Edits to a minibinder against an IS110 family transposase

The target is a transposase IS116/IS110/IS902 family protein from Actinomycetota.

Target sequence: MAESSTTLTELHGIGDLLAAKILTRTAGVGRFRSEAAFASYCGVAPLEVSSGDVKRHRLSRAGDRQLNSALHVMAITQIRHPTPGQAYYQRKRAEGKGHKEALRCLKRRLADVVYRTMLRDRDPSLIAPA

Starting binder sequence: NSHLSLKERIKMWAKEAKELFEKNKGLSLDDALDLINKLGHMGSEDALMTAMHLFLEFQQAFEEAGASDEEMDKFDDLMEELGEIIN

This is the structural model for those sequences.
Amino acid sequence: MAESSTTLTELHGIGDLLAAKILTRTAGVGRFRSEAAFASYCGVAPLEVSSGDVKRHRLSRAGDRQLNSALHVMAITQIRHPTPGQAYYQRKRAEGKGHKEALRCLKRRLADVVYRTMLRDRDPSLIAPA
Amino acid sequence: NSHLSLKERIKMWAKEAKELFEKNKGLSLDDALDLINKLGHMGSEDALMTAMHLFLEFQQAFEEAGASDEEMDKFDDLMEELGEIIN
């Protein structure tokens, strides 16, 4: 409807289904004051100090499970293909992080990308004809 | 095109699972998780991506049907497991 003019599908790993889910669960990117606020809502808080305790990143407390899962699918899709996400993930693994921690790092990075993309889509220069 | 897409089939399955869950019948949340897990282990990228798609639709359907936080935590656990299957 009012948000039909999205460029989320231009991001690696985001097709029509995932873009629709992200937009619906976000319910307007303007409700978030910052990248950090959106990342927190997605349940991808920056917790790089806890390398062995991956289960402590569960969303049981504060996040939106569906947004977290959407970012998870996006991240897995990027990792399996020659994308910026794969390169980032592999660098985190080379730094000594395990798979789960590297993936969590990637999901946090992707939350920022998704947030910025939705903000840019609201830019008057990106307004689609109704 | 009028081809029945995999996405459309997944949405139909998720709707069916939601209705069964709401009626406390047959396909439980655990059965839905087992289906997703089985599909994710079939060993092909297409099957894994299909399992991820099914995951997203079932997660939505069960949340809308009023599944508890403890029940939805099982989806969180499966999400982690699917990420490990890919590796």

All structures and binding effects described here are computed predictions, not measurements.

1. What does E45Q/D77S do in binder helices 3 and 4? Prediction: Predicted affinity is about the same. Binder Glu45 forms a salt bridge with target Arg80 and a hydrogen bond to His81. Gln45 gives up both but hydrogen-bonds to Arg80 and still rests against it, which may compensate. Binder position 77 has no steady contact either way. The edits are dropped.

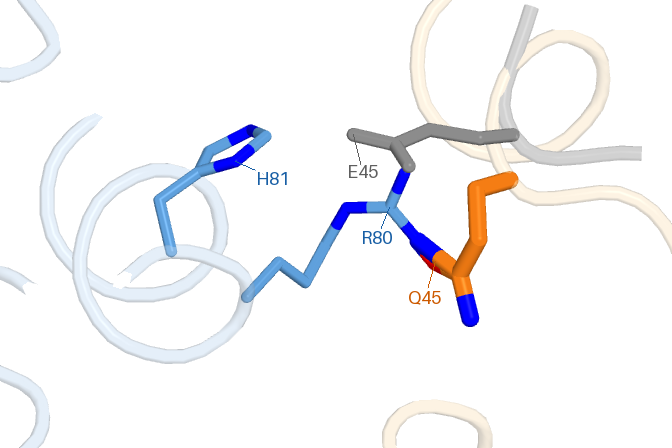
E45Q near target Arg80 and His81, with the old side chain gray, the new one orange and target residues blue. Throughout, dashed lines are the polar contacts of just the one model drawn; only those that persist from model to model count as bonds in the text.

2. How does E45S/Q59Y, within helix 3, fare? Prediction: The design is predicted to bind far worse. Binder Gln59 lies against target Arg65 and Gln66 and hydrogen-bonds to Ser69. A rigid tyrosine may fit this polar patch poorly, while Ser45 removes the charge facing target Arg80. The new pose is unreliable, so neither explanation is confirmed.

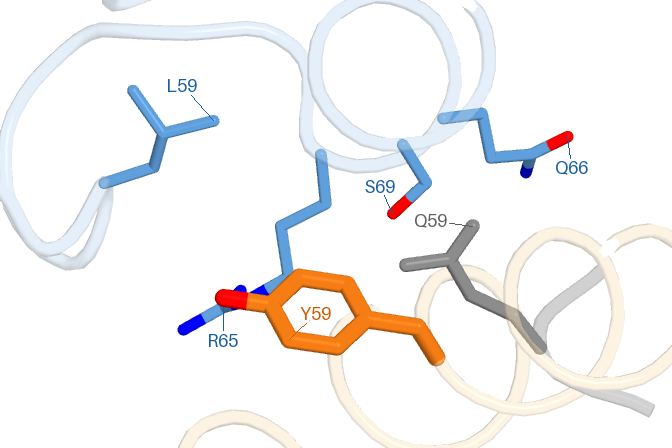
Q59Y laid onto the earlier pose, near target Arg65, Gln66 and Ser69.

3. What follows from the adjacent helix 3 edits L56Y/E57A? Prediction: They are predicted to weaken binding greatly. Binder Leu56 fits against target Lys21, Ser69 and Val73, whereas Glu57 only grazes target Leu17. Crowding by tyrosine seems the likelier cause, although the design cannot be placed with confidence.

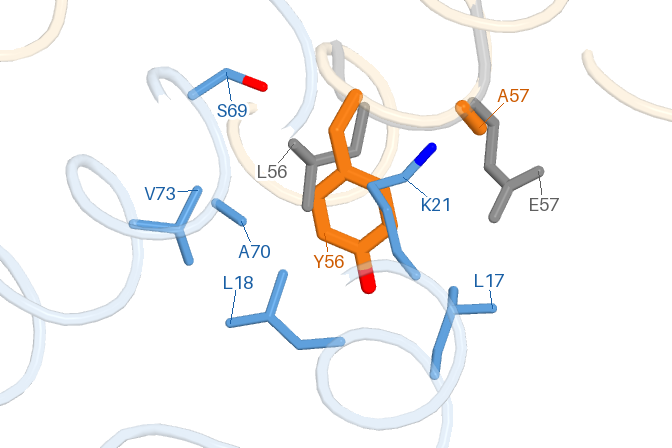
L56Y/E57A with target Leu17, Lys21, Ser69 and Val73.

4. What happens when L56K/G83E adds charges to helices 3 and 4? Prediction: Predicted affinity is much lower. Lysine may bring a charge against nonpolar target Val73, and glutamate adds bulk where the binder's Gly83 backbone hydrogen-bonds to target His99. Without a dependable pose, either remains a possible cause.

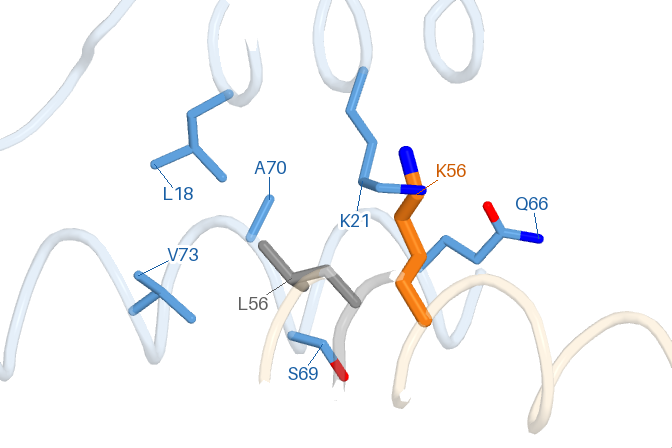
L56K laid onto the earlier pose, near target Lys21, Ser69 and Val73.

5. How does the nonpolar pair L56F/M79V, in helices 3 and 4, compare? Prediction: It is predicted to bind far worse than the parent sequence. Binder Phe56 keeps leucine's partners and adds target Leu18 and Ala70. Val79 retains methionine's contacts with target His72 but loses Ser69, and binder Glu45 loses its hydrogen bond to target His81. The larger ring and shorter valine may seat the helices less well, despite the added contacts.

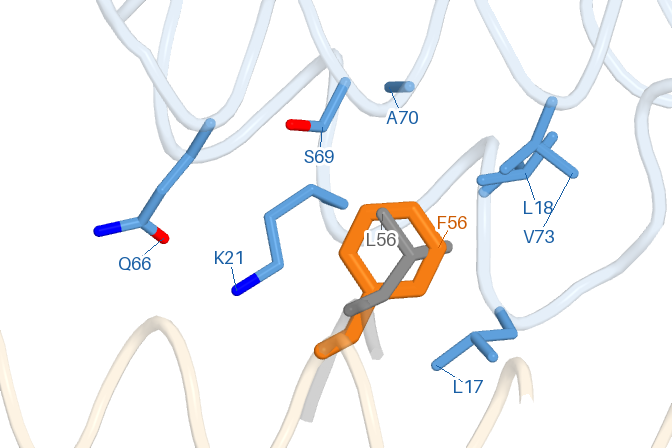
L56F among target Leu18, Lys21, Ser69, Ala70 and Val73.

6. What is the effect of M72Q/D73N in helix 4? Prediction: Predicted affinity is essentially unchanged. Binder Asp73's salt bridges to target Arg58 and Arg65 disappear, but both new amides hydrogen-bond to Arg65. Gln72 also preserves methionine's packing there, and Asn73 reaches target Arg56. These contacts may offset the lost charge. The parent sequence stays.

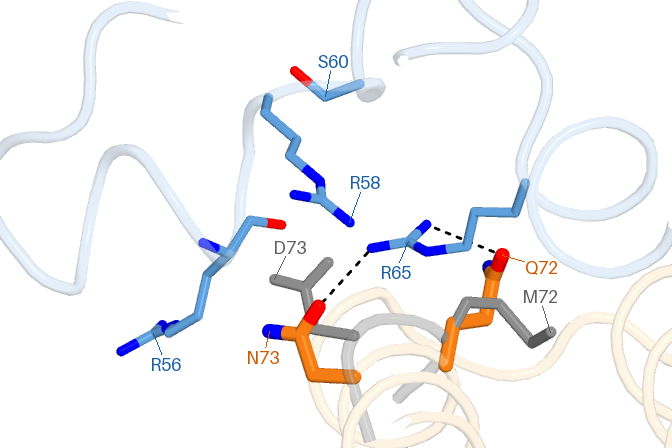
M72Q/D73N with target Arg56, Arg58 and Arg65.

7. What does M49Q/E63R do in helix 3? Prediction: The pair is predicted to weaken binding sharply. Binder Met49 only brushes target Val73 and Thr77, while Glu63 hydrogen-bonds to target Gln66. The new arginine could be repelled by nearby target Arg25 and Arg65, but the pose is too uncertain to tell.

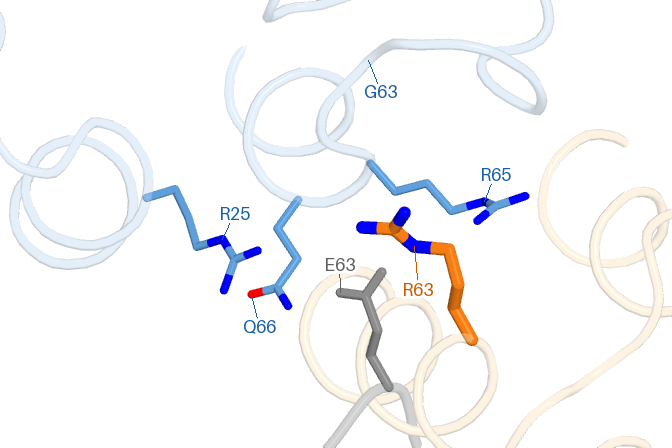
E63R laid onto the earlier pose, near target Arg25, Arg65 and Gln66.

8. What if D73H/E84S removes two acids from helix 4? Prediction: The design is predicted to bind about as well. Binder Asp73's salt bridges to target Arg58 and Arg65 give way to a faint contact, as does Glu84's bridge to target Lys100. These bridges may contribute little, perhaps because water competes for the charges. Neither edit is kept.

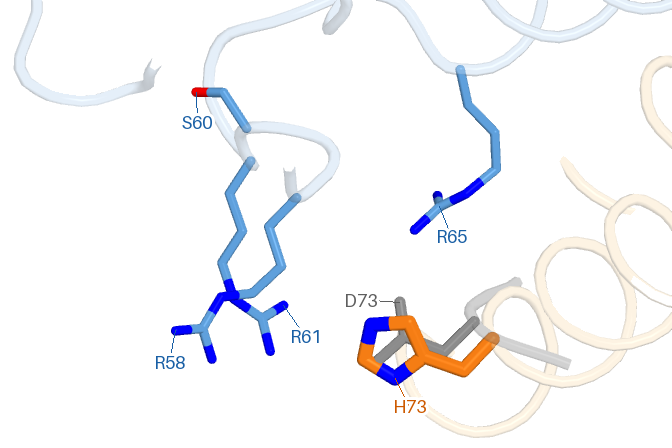
D73H beside target Arg58 and Arg65.

9. How does E45L/D77N, in helices 3 and 4, turn out? Prediction: Predicted affinity hardly moves, and the parent sequence stays. Binder Leu45 still lies against target Arg80, without glutamate's salt bridge or its hydrogen bond to target His81. Position 77 remains out of steady contact. As in design 1, the binder appears not to need a charge at 45.

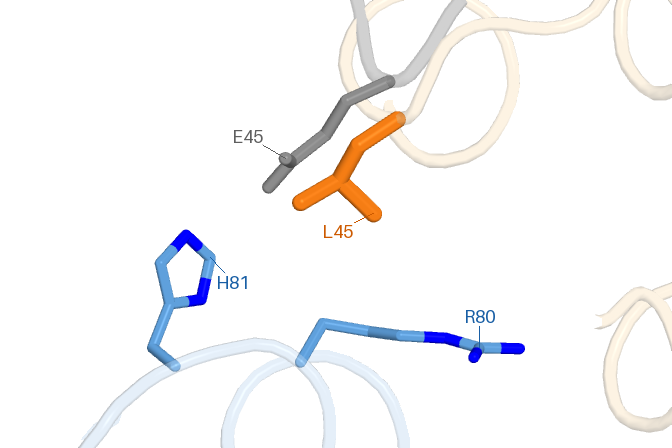
E45L beside target Arg80 and His81.

10. What comes of H53Y/F55H in helix 3? Prediction: The design is predicted to bind better and becomes the parent sequence. Binder Tyr53 meets target Leu17, as histidine did, while His55 only skims target Ser69, where phenylalanine packed. Binder Met79 shifts from target Ser69 to Val73. Tyrosine's larger ring may cover the leucine better, but neither edit is tested alone.

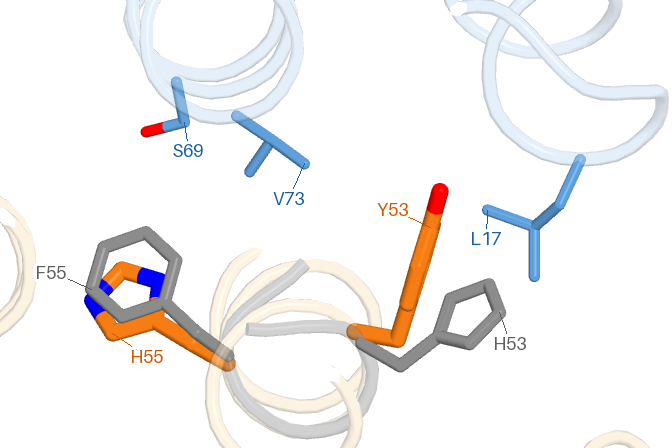
H53Y/F55H with target Leu17, Ser69 and Val73.

11. Does E16I/I86E, in helix 1 and the terminal loop, change anything? Prediction: Predicted affinity is similar to that of the new parent sequence. Binder position 16 has no lasting target contact, and both residues at 86 merely graze target Arg80. The added acid forms no salt bridge, and the edits are dropped.

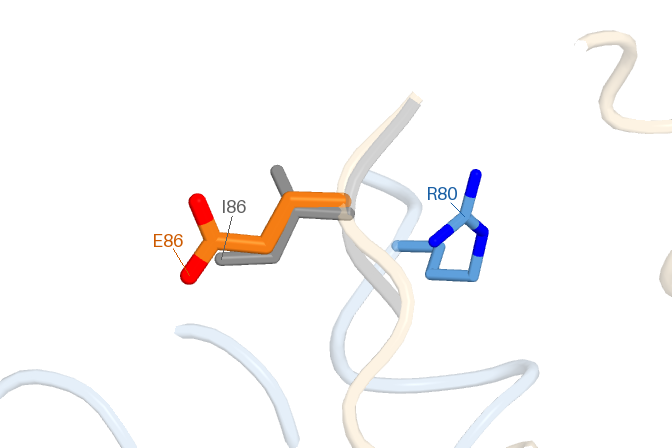
I86E beside target Arg80.

12. What does L56F/E63G do to helix 3? Prediction: Predicted affinity is far lower. Binder Phe56 trades target Lys21 and Val73 for Leu18, Gln66 and Ala70, and Gly63 loses glutamate's hydrogen bond to target Gln66. The salt bridge from binder Asp69 to target Arg65 also goes. Altered packing and glycine's tendency to loosen helices could both contribute.

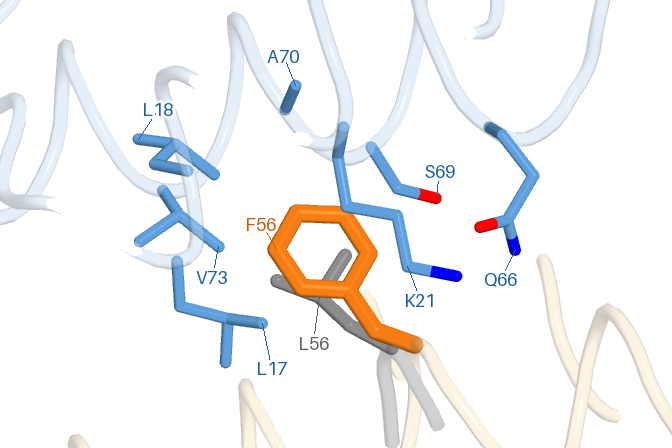
L56F with target Leu18, Lys21, Gln66, Ala70 and Val73.

13. How do two new helix 3 acids, L56D/Q59E, fare? Prediction: They are predicted to weaken binding severely. Binder Asp56 is short and charged, probably a poor substitute for leucine against target Val73. Glu59 lacks the amide of the glutamine that hydrogen-bonds to target Ser69. No trustworthy pose shows what replaces these contacts.

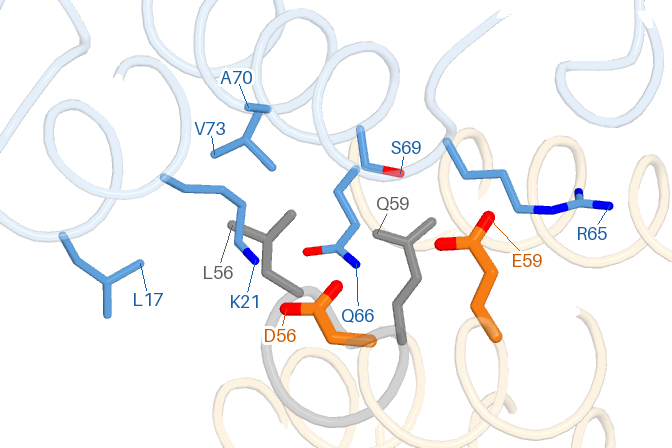
L56D/Q59E laid onto the earlier pose, near target Gln66, Ser69 and Val73.

14. What results from M52I/E80A in helices 3 and 4? Prediction: The design is predicted to bind much worse. Binder Met52 covers target Val73 and Ile76, while Glu80 has only marginal contact with target Arg56, His72 and Lys100. Branched isoleucine may lack methionine's flexible reach, though the binding pose is unresolved.

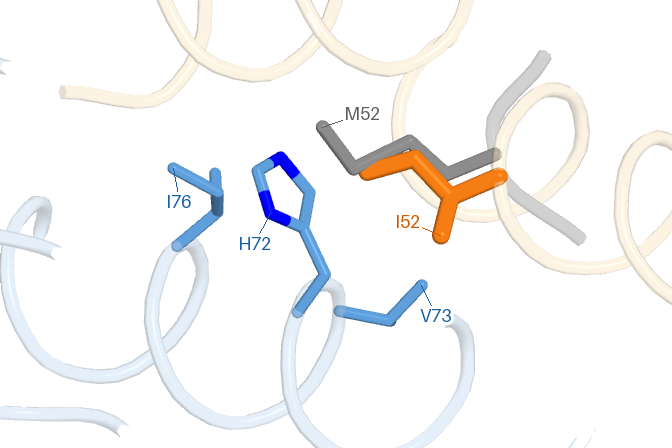
M52I laid onto the earlier pose, near target His72, Val73 and Ile76.

15. How does L48Y/E63R in helix 3 compare? Prediction: Predicted affinity is much lower. Binder Tyr48 adds target Ile76 to leucine's contact with Arg80. Arg63 loses the hydrogen bond to target Gln66 and brushes Arg65, which in turn loses contacts with binder Asp69 and Met72. Design 7 shares E63R, suggesting that positive charge is unwelcome here.

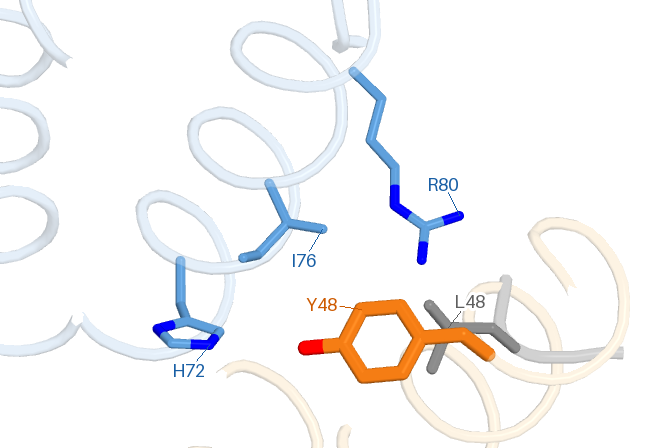
L48Y with target His72, Ile76 and Arg80.

16. What does E84L/N87W do at the binder's C-terminal end? Prediction: It is predicted to weaken binding. Binder Glu84's salt bridge to target Lys100 and Asn87's hydrogen bond to target Arg80 vanish. The pose shifts, with Trp87 against target Leu59 and Asn68, and binder Met79 leaves target His72. The new contacts apparently do not repay these losses.

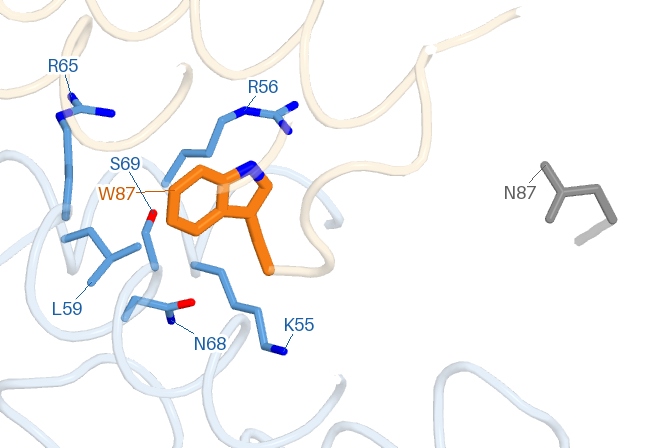
N87W near target Leu59 and Asn68, with the old binder laid onto the new pose.

17. What happens with L56Y/D77N in helices 3 and 4? Prediction: This design is predicted to bind far worse. In the current parent sequence, binder Asp77 forms salt bridges with target Arg56 and Arg58, so neutralizing it may now matter. Tyrosine may again fit poorly against target Lys21, Ser69 and Val73, but no reliable pose emerges.

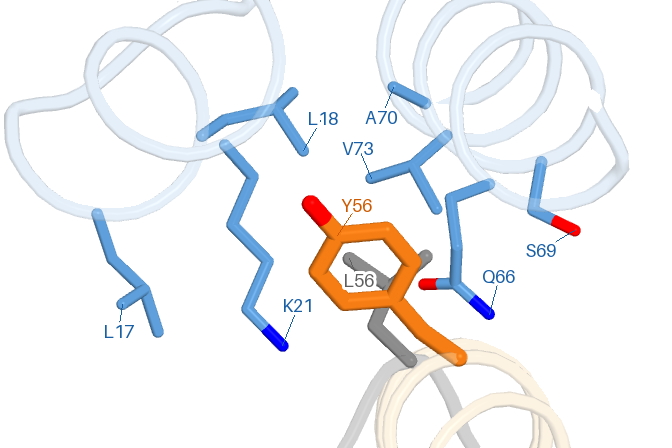
L56Y among target Lys21, Ser69 and Val73.

18. What is the effect of K7E/M49W in helices 1 and 3? Prediction: Predicted affinity is lower. Binder Trp49 presses against target Ile76, Thr77 and Arg80, where methionine made little contact. However, binder Lys7, which rests on target Leu17, becomes an acid close to target Asp16. Repulsion may outweigh the added packing, or tryptophan may itself fit poorly.

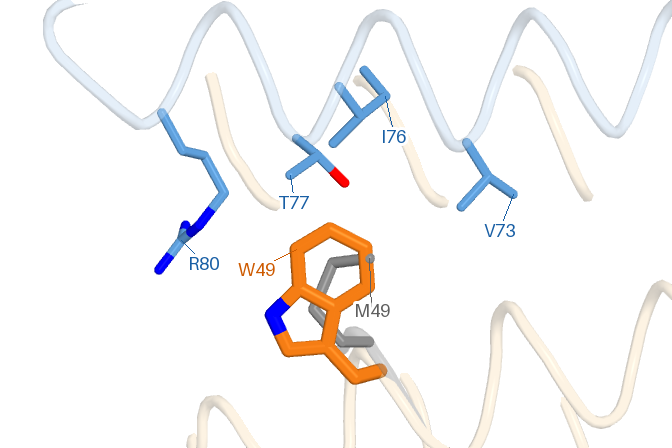
M49W with target Ile76, Thr77 and Arg80.

19. What does A17G/E64D do in helices 1 and 3? Prediction: The pair is predicted to strengthen binding and is kept. Binder position 17 has no steady contact before or after, and Asp64 gains only glancing contact with target Arg25 and Gln66. Elsewhere, binder Leu6 meets target His81, Ile10 meets target Gly13, and Lys7 hydrogen-bonds to the backbone of target Thr9. Helix 1 may settle closer, but the edited residues' own contacts do not explain the gain.

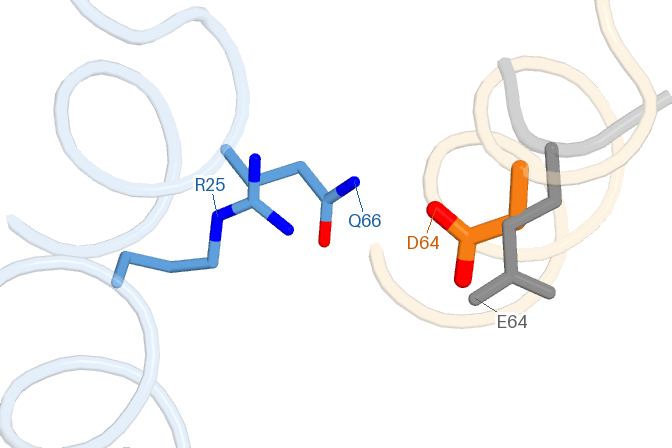
E64D beside target Arg25 and Gln66.

The best design overall is design 19, which carries A17G/H53Y/F55H/E64D and is predicted to bind far better than the start.

Final binder sequence: NSHLSLKERIKMWAKEGKELFEKNKGLSLDDALDLINKLGHMGSEDALMTAMYLHLEFQQAFEDAGASDEEMDKFDDLMEELGEIIN

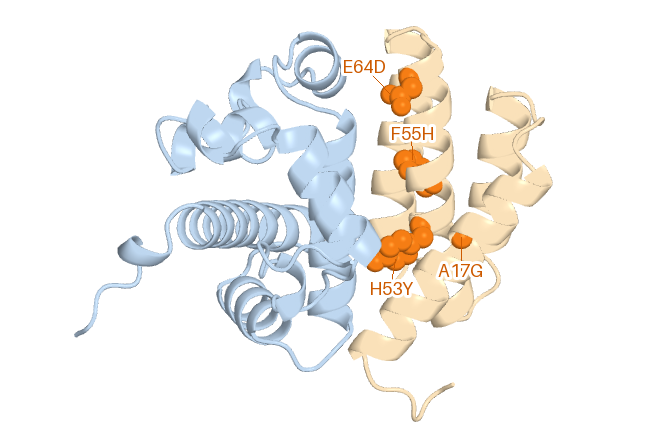
The final complex, with the target pale blue, the binder pale orange and side chains that differ from the start as orange spheres.

Because the edits come in pairs, the target's preferences at single positions are inferences. The predictions favor a nonpolar center of binder Met52, Leu56 and Met79 around target Val73, with Tyr53 covering target Leu17 and Leu18, and Leu6 and Ile10 against target Thr77. Beside it, they favor amides at binder 59 and 60 for hydrogen bonds to target Ser69 and Lys21, and acids at binder 63, 69 and 76 around target Arg65. The charges at binder 45, 73 and 84 appear more dispensable.

The predictions argue most consistently against aromatic or charged replacements for binder Leu56, and against arginine or glycine at 63. Shortening and branching Met52 or Met79, placing large rings at 48, 49, 59 or 87, and setting an acid beside target Asp16 also accompany lower predicted affinity.